Designing a minibinder against a DUF2384 domain

The starting design is a helical minibinder of 86 residues that the prediction cannot place reliably on its target, a DUF2384 domain-containing protein from Rhodanobacteraceae. All structures and binding effects here are computed estimates, and would need confirming by experiment.

Target sequence: MNAIEEGVLSMHNSESFKHMGARLEELHAAREQAAFAAFSMLEERWNEFSDMLIIGLGDRTRAVWWMCTRQRSLEGKNAYQVIADGEQDRLWDVVEDLCGTQEC

Starting design: DEDEERTEEFKILAKILIEIIEEEIEFIGDENDESREVIEELEKIAEEIKEEIKKDDNEDELLIVLLKLLDIIEELIEMIILLGDQ

Modelled complex:
Amino acid sequence: MNAIEEGVLSMHNSESFKHMGARLEELHAAREQAAFAAFSMLEERWNEFSDMLIIGLGDRTRAVWWMCTRQRSLEGKNAYQVIADGEQDRLWDVVEDLCGTQEC
Amino acid sequence: DEDEERTEEFKILAKILIEIIEEEIEFIGDENDESREVIEELEKIAEEIKEEIKKDDNEDELLIVLLKLLDIIEELIEMIILLGDQ
């Protein structure tokens, strides 16, 4: 009786933890898919910029995540928010500086 | 051709992502009243995104769709983490 109840309660806690973990895994995968897809579209629309960013960071995957990360140099916005605000020239200047004195 | 094929692949991805978002919104919305107001806002945004996906596709609009999906997904991740802290 008590052992069965403890088993059920333990299984209940384990199931709740598994559920939260499964949902987070699914959302993290969805976030990754969206981030890479958005970068693919950026590469199509503005390949000069995306190439410069990849060179500056040395890795396409790092460039993908840099675009989605809030940056102090962008006043707390991520790069996609800066593009949405129409401030592409500012974004260009920031990434040019990131390339360590411009030779991207 | 490749441009049309790539655009169709992005539309398929966006539809999949919005389905995941809607499923999570419904799950979170069943959990407590405190999240209700945020969930209603996310549902409104999700519906707007579905309408944007249906329009004639130019690639600029699809990029905007993906960016909105990213924002919603990050907010859902935060909300699920908060639910786990209860």
């Amino acid at each position: 009786m008590n052992a069965i109840e403890e088993g059920v309660l333990s299984m209940h806690n384990s199931e709740s933890f598994k559920h939260m973990g499964a949902r987070l895994e699914e959302l993290h995968a969805a976030r990754e898919q969206a981030a890479f897809a958005a970068f693919s579209m950026l590469e199509e629309r503005w390949n000069e910029f995306s190439d410069m960013l990849i060179i500056g960071l040395g890795d396409r995957t790092r460039a993908v995540w840099w675009m989605c990360t809030r940056q102090r140099s962008l006043e707390g916005k991520n790069a996609y928010q800066v593009i949405a605000d129409g401030e592409q020239d500012r974004l260009w200047d920031v990434v040019e500086d990131l390339c360590g004195t411009q030779e991207c | 051709d490749e441009d049309e094929e790539r655009t169709e692949e992005f539309k398929i991805l966006a539809k999949i992502l919005i389905e995941i978002i809607e499923e999570e919104i419904e799950f979170i919305g069943d959990e407590n009243d405190e999240s209700r107001e945020v969930i209603e806002e996310l549902e409104k945004i999700a519906e707007e995104i579905k309408e944007e996906i249906k329009k004639d596709d130019n690639e600029d609009e699809l990029l905007i769709v993906l960016l909105k999906l990213l924002d919603i997904i990050e907010e859902l991740i935060e909300m699920i983490i908060l639910l786990g802290d209860q």

Each design modifies the incumbent, the best design so far. Residues belong to the binder unless marked as the target's.

1. Problem: What do L17->K/L70->W, in helices 1 and 3, do to the starting design? Solution: The design ranks lower and is dropped. One leucine becomes charged and the other bulkier, but neither version has a dependable pose, so contacts cannot explain the result.

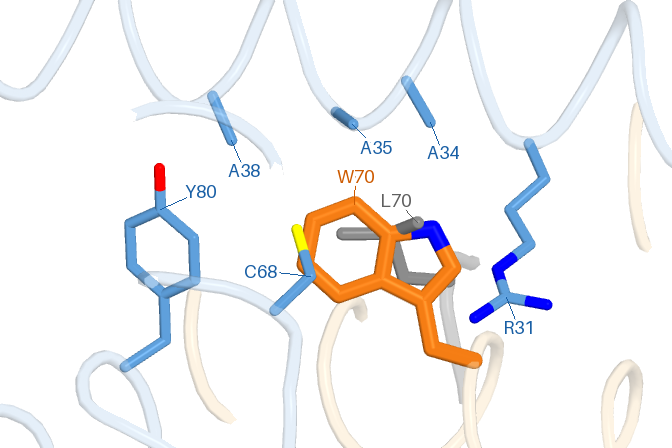
L70->W near target R31, A34, A35, A38, C68 and Y80, with the old side chain gray, the new one orange and target residues blue. These views use one predicted model apiece and draw its polar contacts as dashes; a bond that most other predictions lack is treated as absent in the text.

2. Problem: How does L17->F/E23->W, in helix 1, fare? Solution: It comes out behind in the prediction. The added aromatic rings leave the placement uncertain, and the starting design stays.

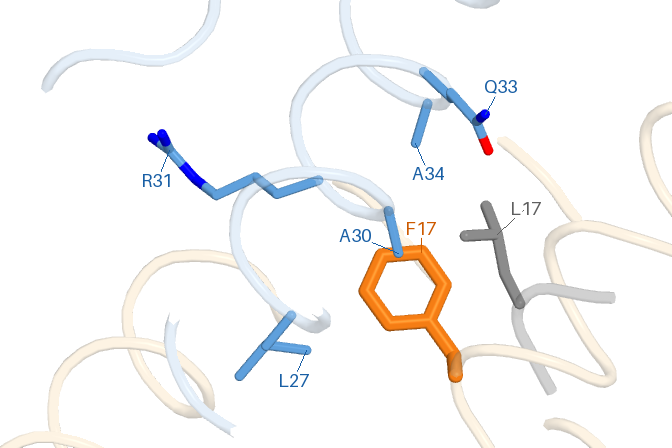
L17->F near target L27, A30, R31, Q33 and A34.

3. Problem: What about L70->T/I73->T, in helix 3? Solution: This design ranks worse and is set aside. Smaller, polar threonines replace hydrophobic side chains, and still no clear pose emerges.

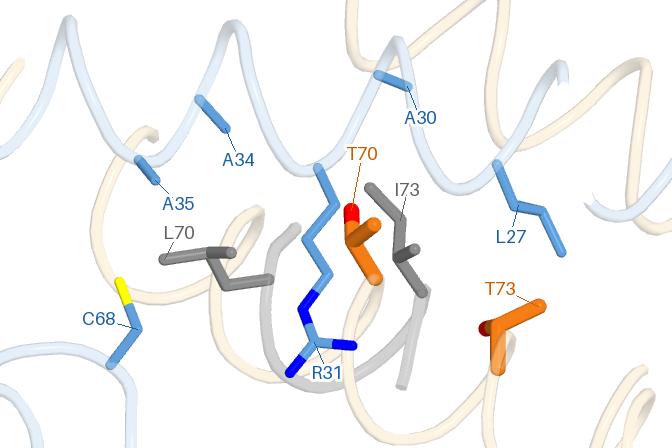
L70->T/I73->T near target L27, A30, R31, A34, A35 and C68.

4. Problem: What follows from E74->T, in helix 3? Solution: The design ranks higher and becomes the incumbent. The binder now takes a defined position, with T74 hydrogen-bonded to target R31. A short side chain with a hydroxyl may fit beside this arginine better than a long acid.

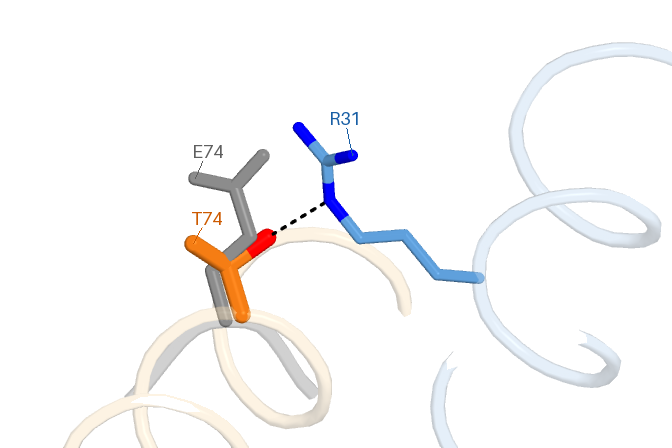
E74->T beside target R31.

5. Problem: How does E59->D/L67->H, in helix 3, compare? Solution: By the model, it is less likely to bind, and is discarded. E59 makes a salt bridge and a backbone hydrogen bond with target R45, while L67 rests on target Y80. With a shorter acid and a more polar neighbor for the tyrosine, the pose becomes uncertain; either could be responsible.

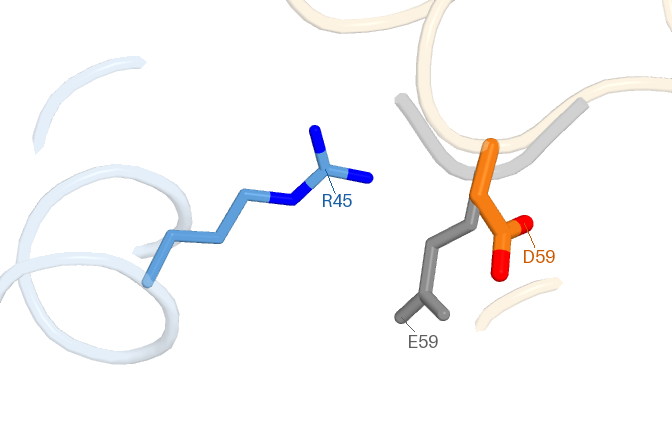
E59->D beside target R45.

6. Problem: What is the effect of I80->L, in helix 3? Solution: The design comes out ahead in the prediction and is kept. I80 lies against target M20, L24 and L27, whereas L80 meets target M20, R23 and L24. E59 loses its salt bridge, and L76 its contact with target L27. Leucine branches farther from the backbone, which may suit this largely hydrophobic patch.

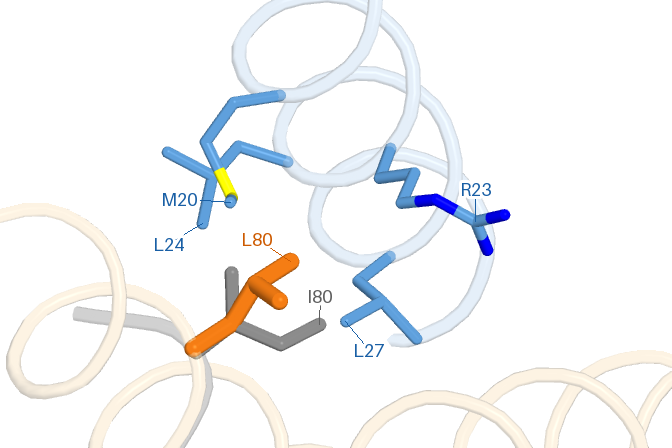
I80->L among target M20, R23, L24 and L27.

7. Problem: Where does E23->S/L63->F, in helices 1 and 3, rank? Solution: It ranks better and takes over as incumbent. E23 sits near the like-charged target E26, while S23 instead hydrogen-bonds to target R23. F63 keeps the leucine's contacts with target A38, M41 and R45 and also reaches target Y80. Elsewhere, L66, L80 and L83 gain contact with target A34, L27 and M20, respectively. Less repulsion and fuller packing could both contribute.

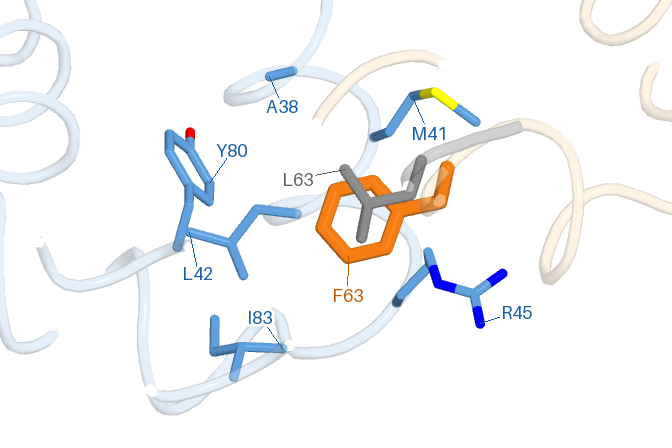
L63->F among target A38, M41, L42, R45, Y80 and I83.

8. Problem: What happens with I77->T, in helix 3? Solution: The design ranks far lower, so I77 stays. Isoleucine nestles against target L27, H28 and R31, but threonine only grazes target L24, L27 and H28. I73 also loses target L27. This site seems to need hydrophobic bulk.

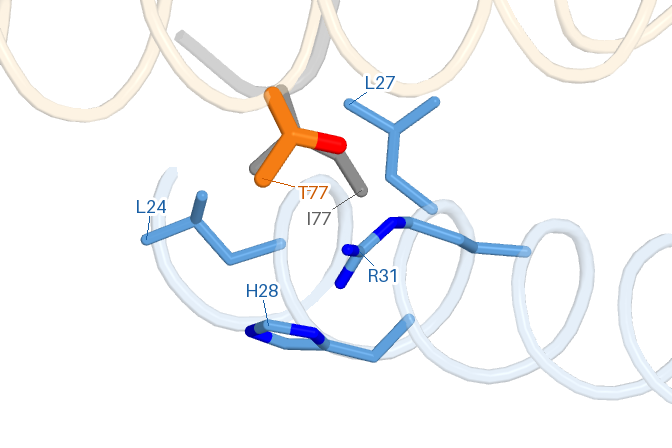
I77->T near target L24, L27, H28 and R31.

9. Problem: How does D1->S/E24->A, at the N-terminus and in helix 1, perform? Solution: It ranks worse and is dropped. Position 1 has no lasting target contact either way. E24 lies against target R23 and L27 and forms a salt bridge with the arginine, though it is near the acidic target E26; A24 makes no stable contact. Nearby packing shifts: L13 and I20 gain target A30 and L27, respectively, while L17 leaves target A30 and A34. R6 leaves target E44 as E2 approaches that like charge. The rearrangement may explain the setback.

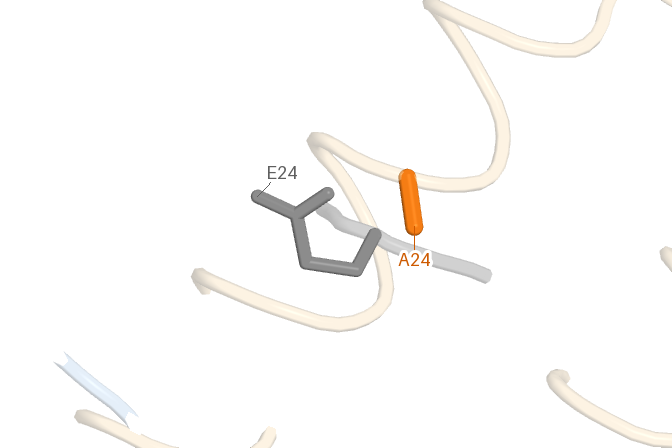
E24->A, with the old binder overlaid on the new pose and no target residue close enough to draw.

10. Problem: And E24->A/I73->L, in helices 1 and 3? Solution: The prediction puts it far behind the incumbent, which stands. I73 fits against target L27, A30 and R31. With its branching altered and the E24 salt bridge removed, no reliable pose remains, and the two effects cannot be separated.

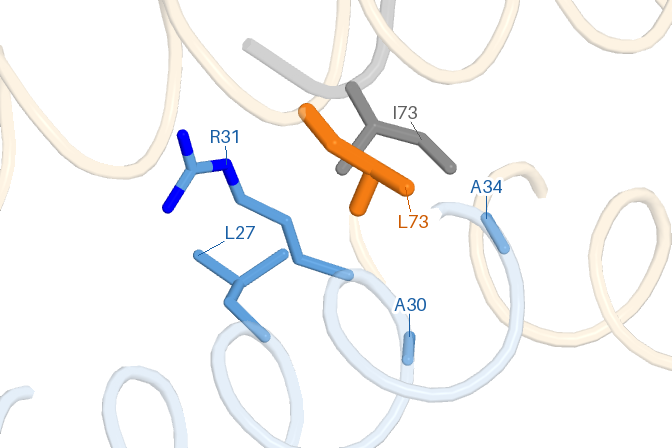
I73->L near target L27, A30, R31 and A34.

11. Problem: What comes of F63->I/L67->W, in helix 3? Solution: The design ranks much worse and is rejected. I63 touches target M41, L42 and Y80 but gives up the ring's contacts with target A38 and R45. W67 extends from target Y80 to Q81, and I20 loses target A30. Shrinking one side chain while enlarging its neighbor may unsettle the fit.

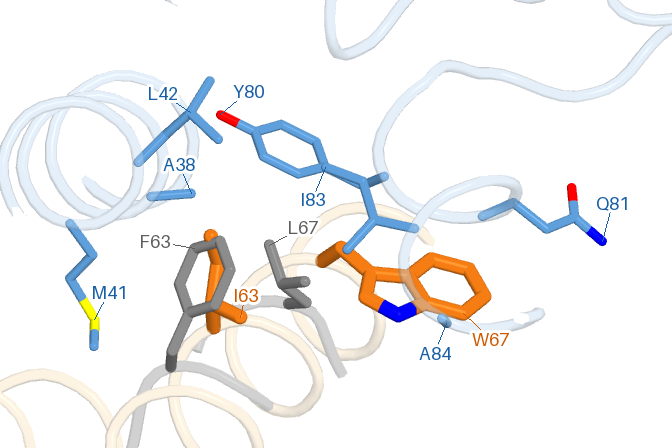
F63->I/L67->W among target A38, M41, L42, Y80, Q81, I83 and A84.

12. Problem: How does L66->A/I73->L, in helix 3, compare? Solution: It is much less likely to bind, by the model, and is not kept. L66 covers target A34, A37 and A38, a flat surface that alanine is probably too short to reach. The pose becomes uncertain, as in design 10. Both designs alter I73, which casts suspicion on that substitution without isolating it.

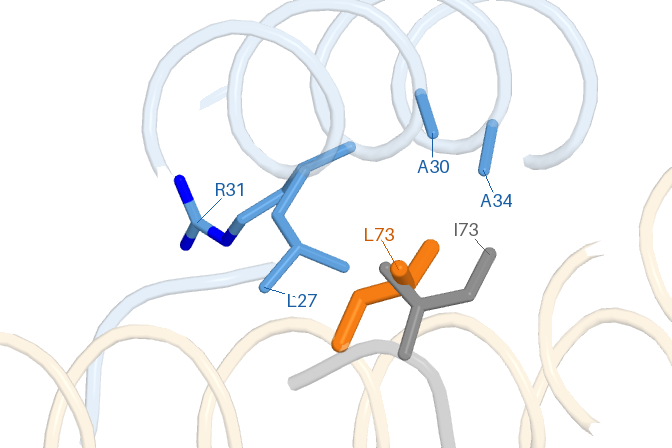
I73->L beside target L27, A30, R31 and A34.

13. Problem: What does E24->M/L70->G, in helices 1 and 3, do? Solution: It ranks far lower, leaving the incumbent in place. Methionine cannot form the E24 salt bridge. Glycine removes the side chain that meets target A34, A35 and Y80, and tends to weaken helices. Either may contribute to the loss of a defined pose.

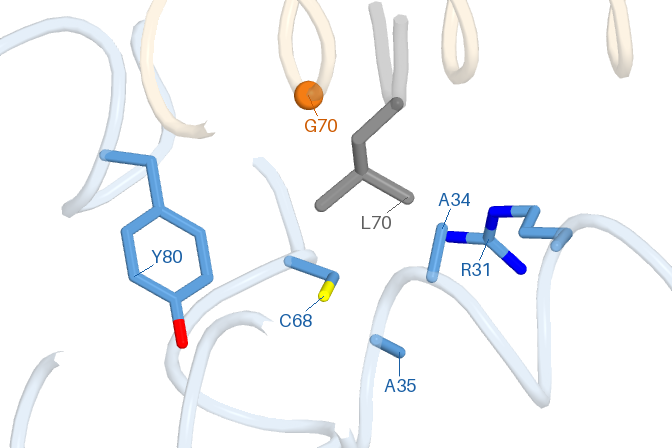
L70->G, overlaid on the earlier design's pose, near target R31, A34, A35, C68 and Y80.

14. Problem: How does L13->F/T74->E, in helices 1 and 3, fare? Solution: The design comes out far behind in the prediction and is dropped. L13 only brushes target Q33 and A37, whereas F13 presses on target A30 and A34. E74 lies against target R31, replacing the hydrogen bond with a salt bridge. Meanwhile R6, L17 and I20 lose packing against target E44, A34 and A30, respectively. The ring may displace its neighbors, though design 4 suggests that giving up threonine also has a cost.

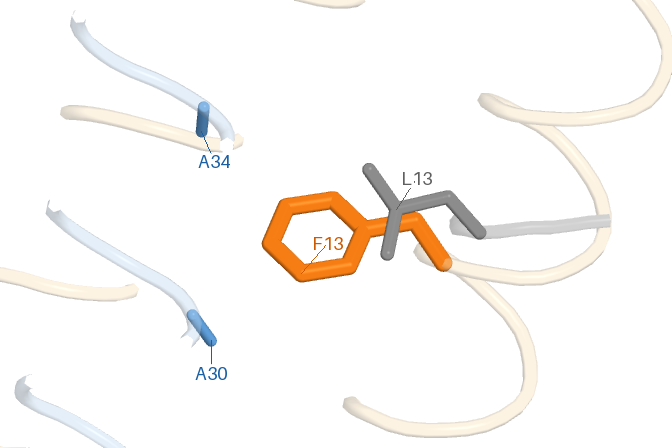
L13->F near target A30 and A34, with the old binder overlaid on the new pose.

15. Problem: What about L17->Q/E24->K, in helix 1? Solution: It ranks much worse and is discarded, with no dependable pose. Polar glutamine replaces the leucine lying on target A30 and A34, and lysine puts a positive charge where E24 pairs with target R23. Both are plausible liabilities.

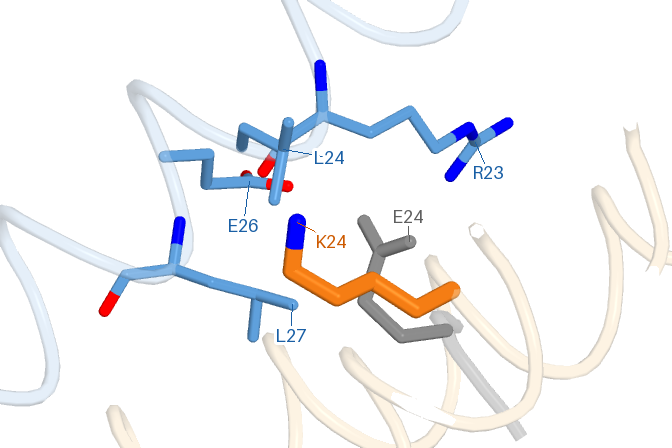
E24->K, overlaid on the earlier design's pose, near target R23, L24, E26 and L27.

16. Problem: What is the effect of L67->F, in helix 3? Solution: The design ranks far lower, so L67 stays. F67 adds target Q81 to the leucine's contact with target Y80, and L66 shifts from target A34 toward M41. L70 loses target Y80, and I20 loses target A30. A ring here appears to disturb the surrounding packing, consistent with design 11.

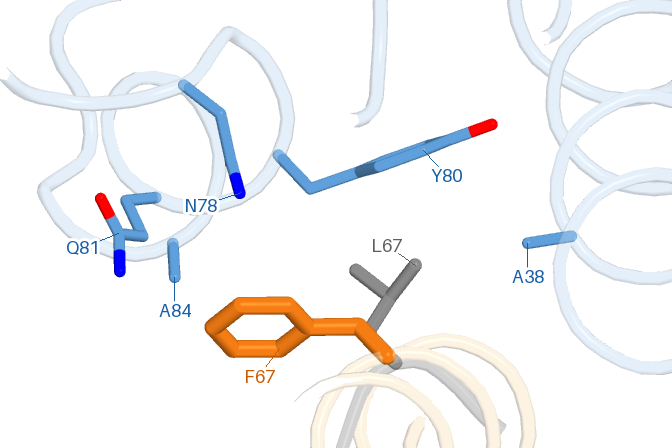
L67->F near target A38, N78, Y80, Q81 and A84.

17. Problem: Where does E24->A/E31->I, in helix 1, rank? Solution: It ranks higher and becomes the incumbent. A24 retains contact with target R23 and L27, shedding both the salt bridge and the charge near target E26. I31 lightly touches target S16 and M20, where E31 has no lasting contact. L80 and L83 lose target L27 and M20, respectively. Since E24->A also appears in lower-ranked designs, its value may depend on its partner, and neither substitution can take sole credit.

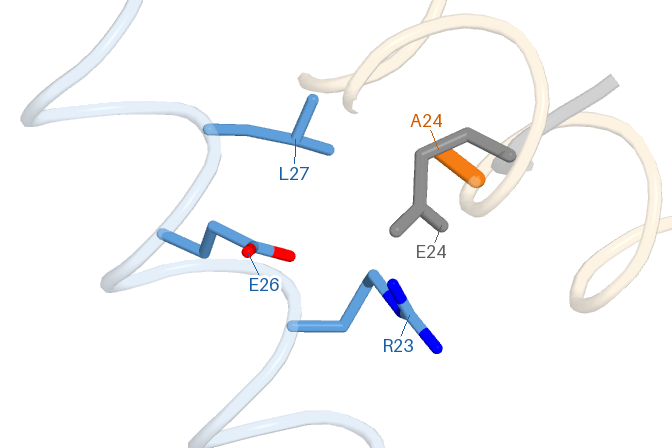
E24->A beside target R23, E26 and L27.

Design 17 is the best overall. It carries E23->S/E24->A/E31->I/L63->F/E74->T/I80->L, ranks far above the start and has a confidently predicted interface.

Final design: DEDEERTEEFKILAKILIEIIESAIEFIGDINDESREVIEELEKIAEEIKEEIKKDDNEDELFIVLLKLLDIITELIEMLILLGDQ

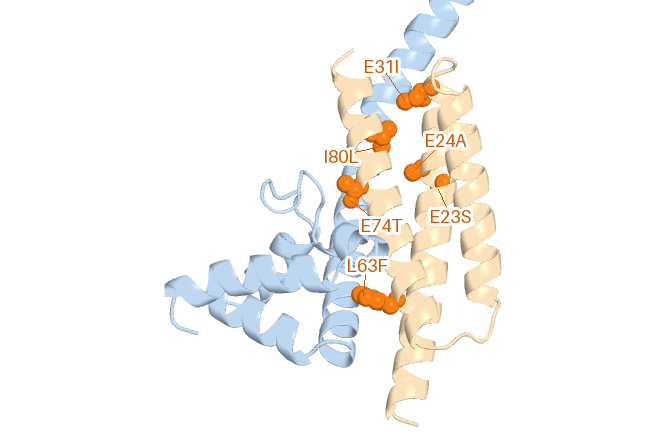
The final complex, with the target pale blue, the binder pale orange and side chains that differ from the start as orange spheres.

The predictions favor a closely fitted hydrophobic face formed by helices 1 and 3. In helix 3, aromatic F63 meets target A38, M41, L42, R45 and Y80. L66 and L70 cover the target's alanines between A34 and A38, and L67 rests on target Y80. I73, L76 and I77 gather around target L27, while L80 meets target M20, R23 and L24. In helix 1, F10 covers target A37 and M41, L17 and I20 flank target A30, and F27 meets target H19, M20 and R23. Single substitutions support leucine at 67 and 80, isoleucine at 77 and threonine at 74; the other preferences are less certain.

Among polar contacts, the predictions favor small hydroxyl side chains, T74 and S23, facing target R31 and R23. R6, D60 and E78 form salt bridges with target E44, R45 and R70, respectively, though these positions are never varied. The model argues against a ring at 67, a small polar residue at 77 and, more tentatively, trimming the hydrophobic face or placing acids near target E26. A new contact or salt bridge is no guarantee of better predicted binding, especially when neighboring residues lose their packing.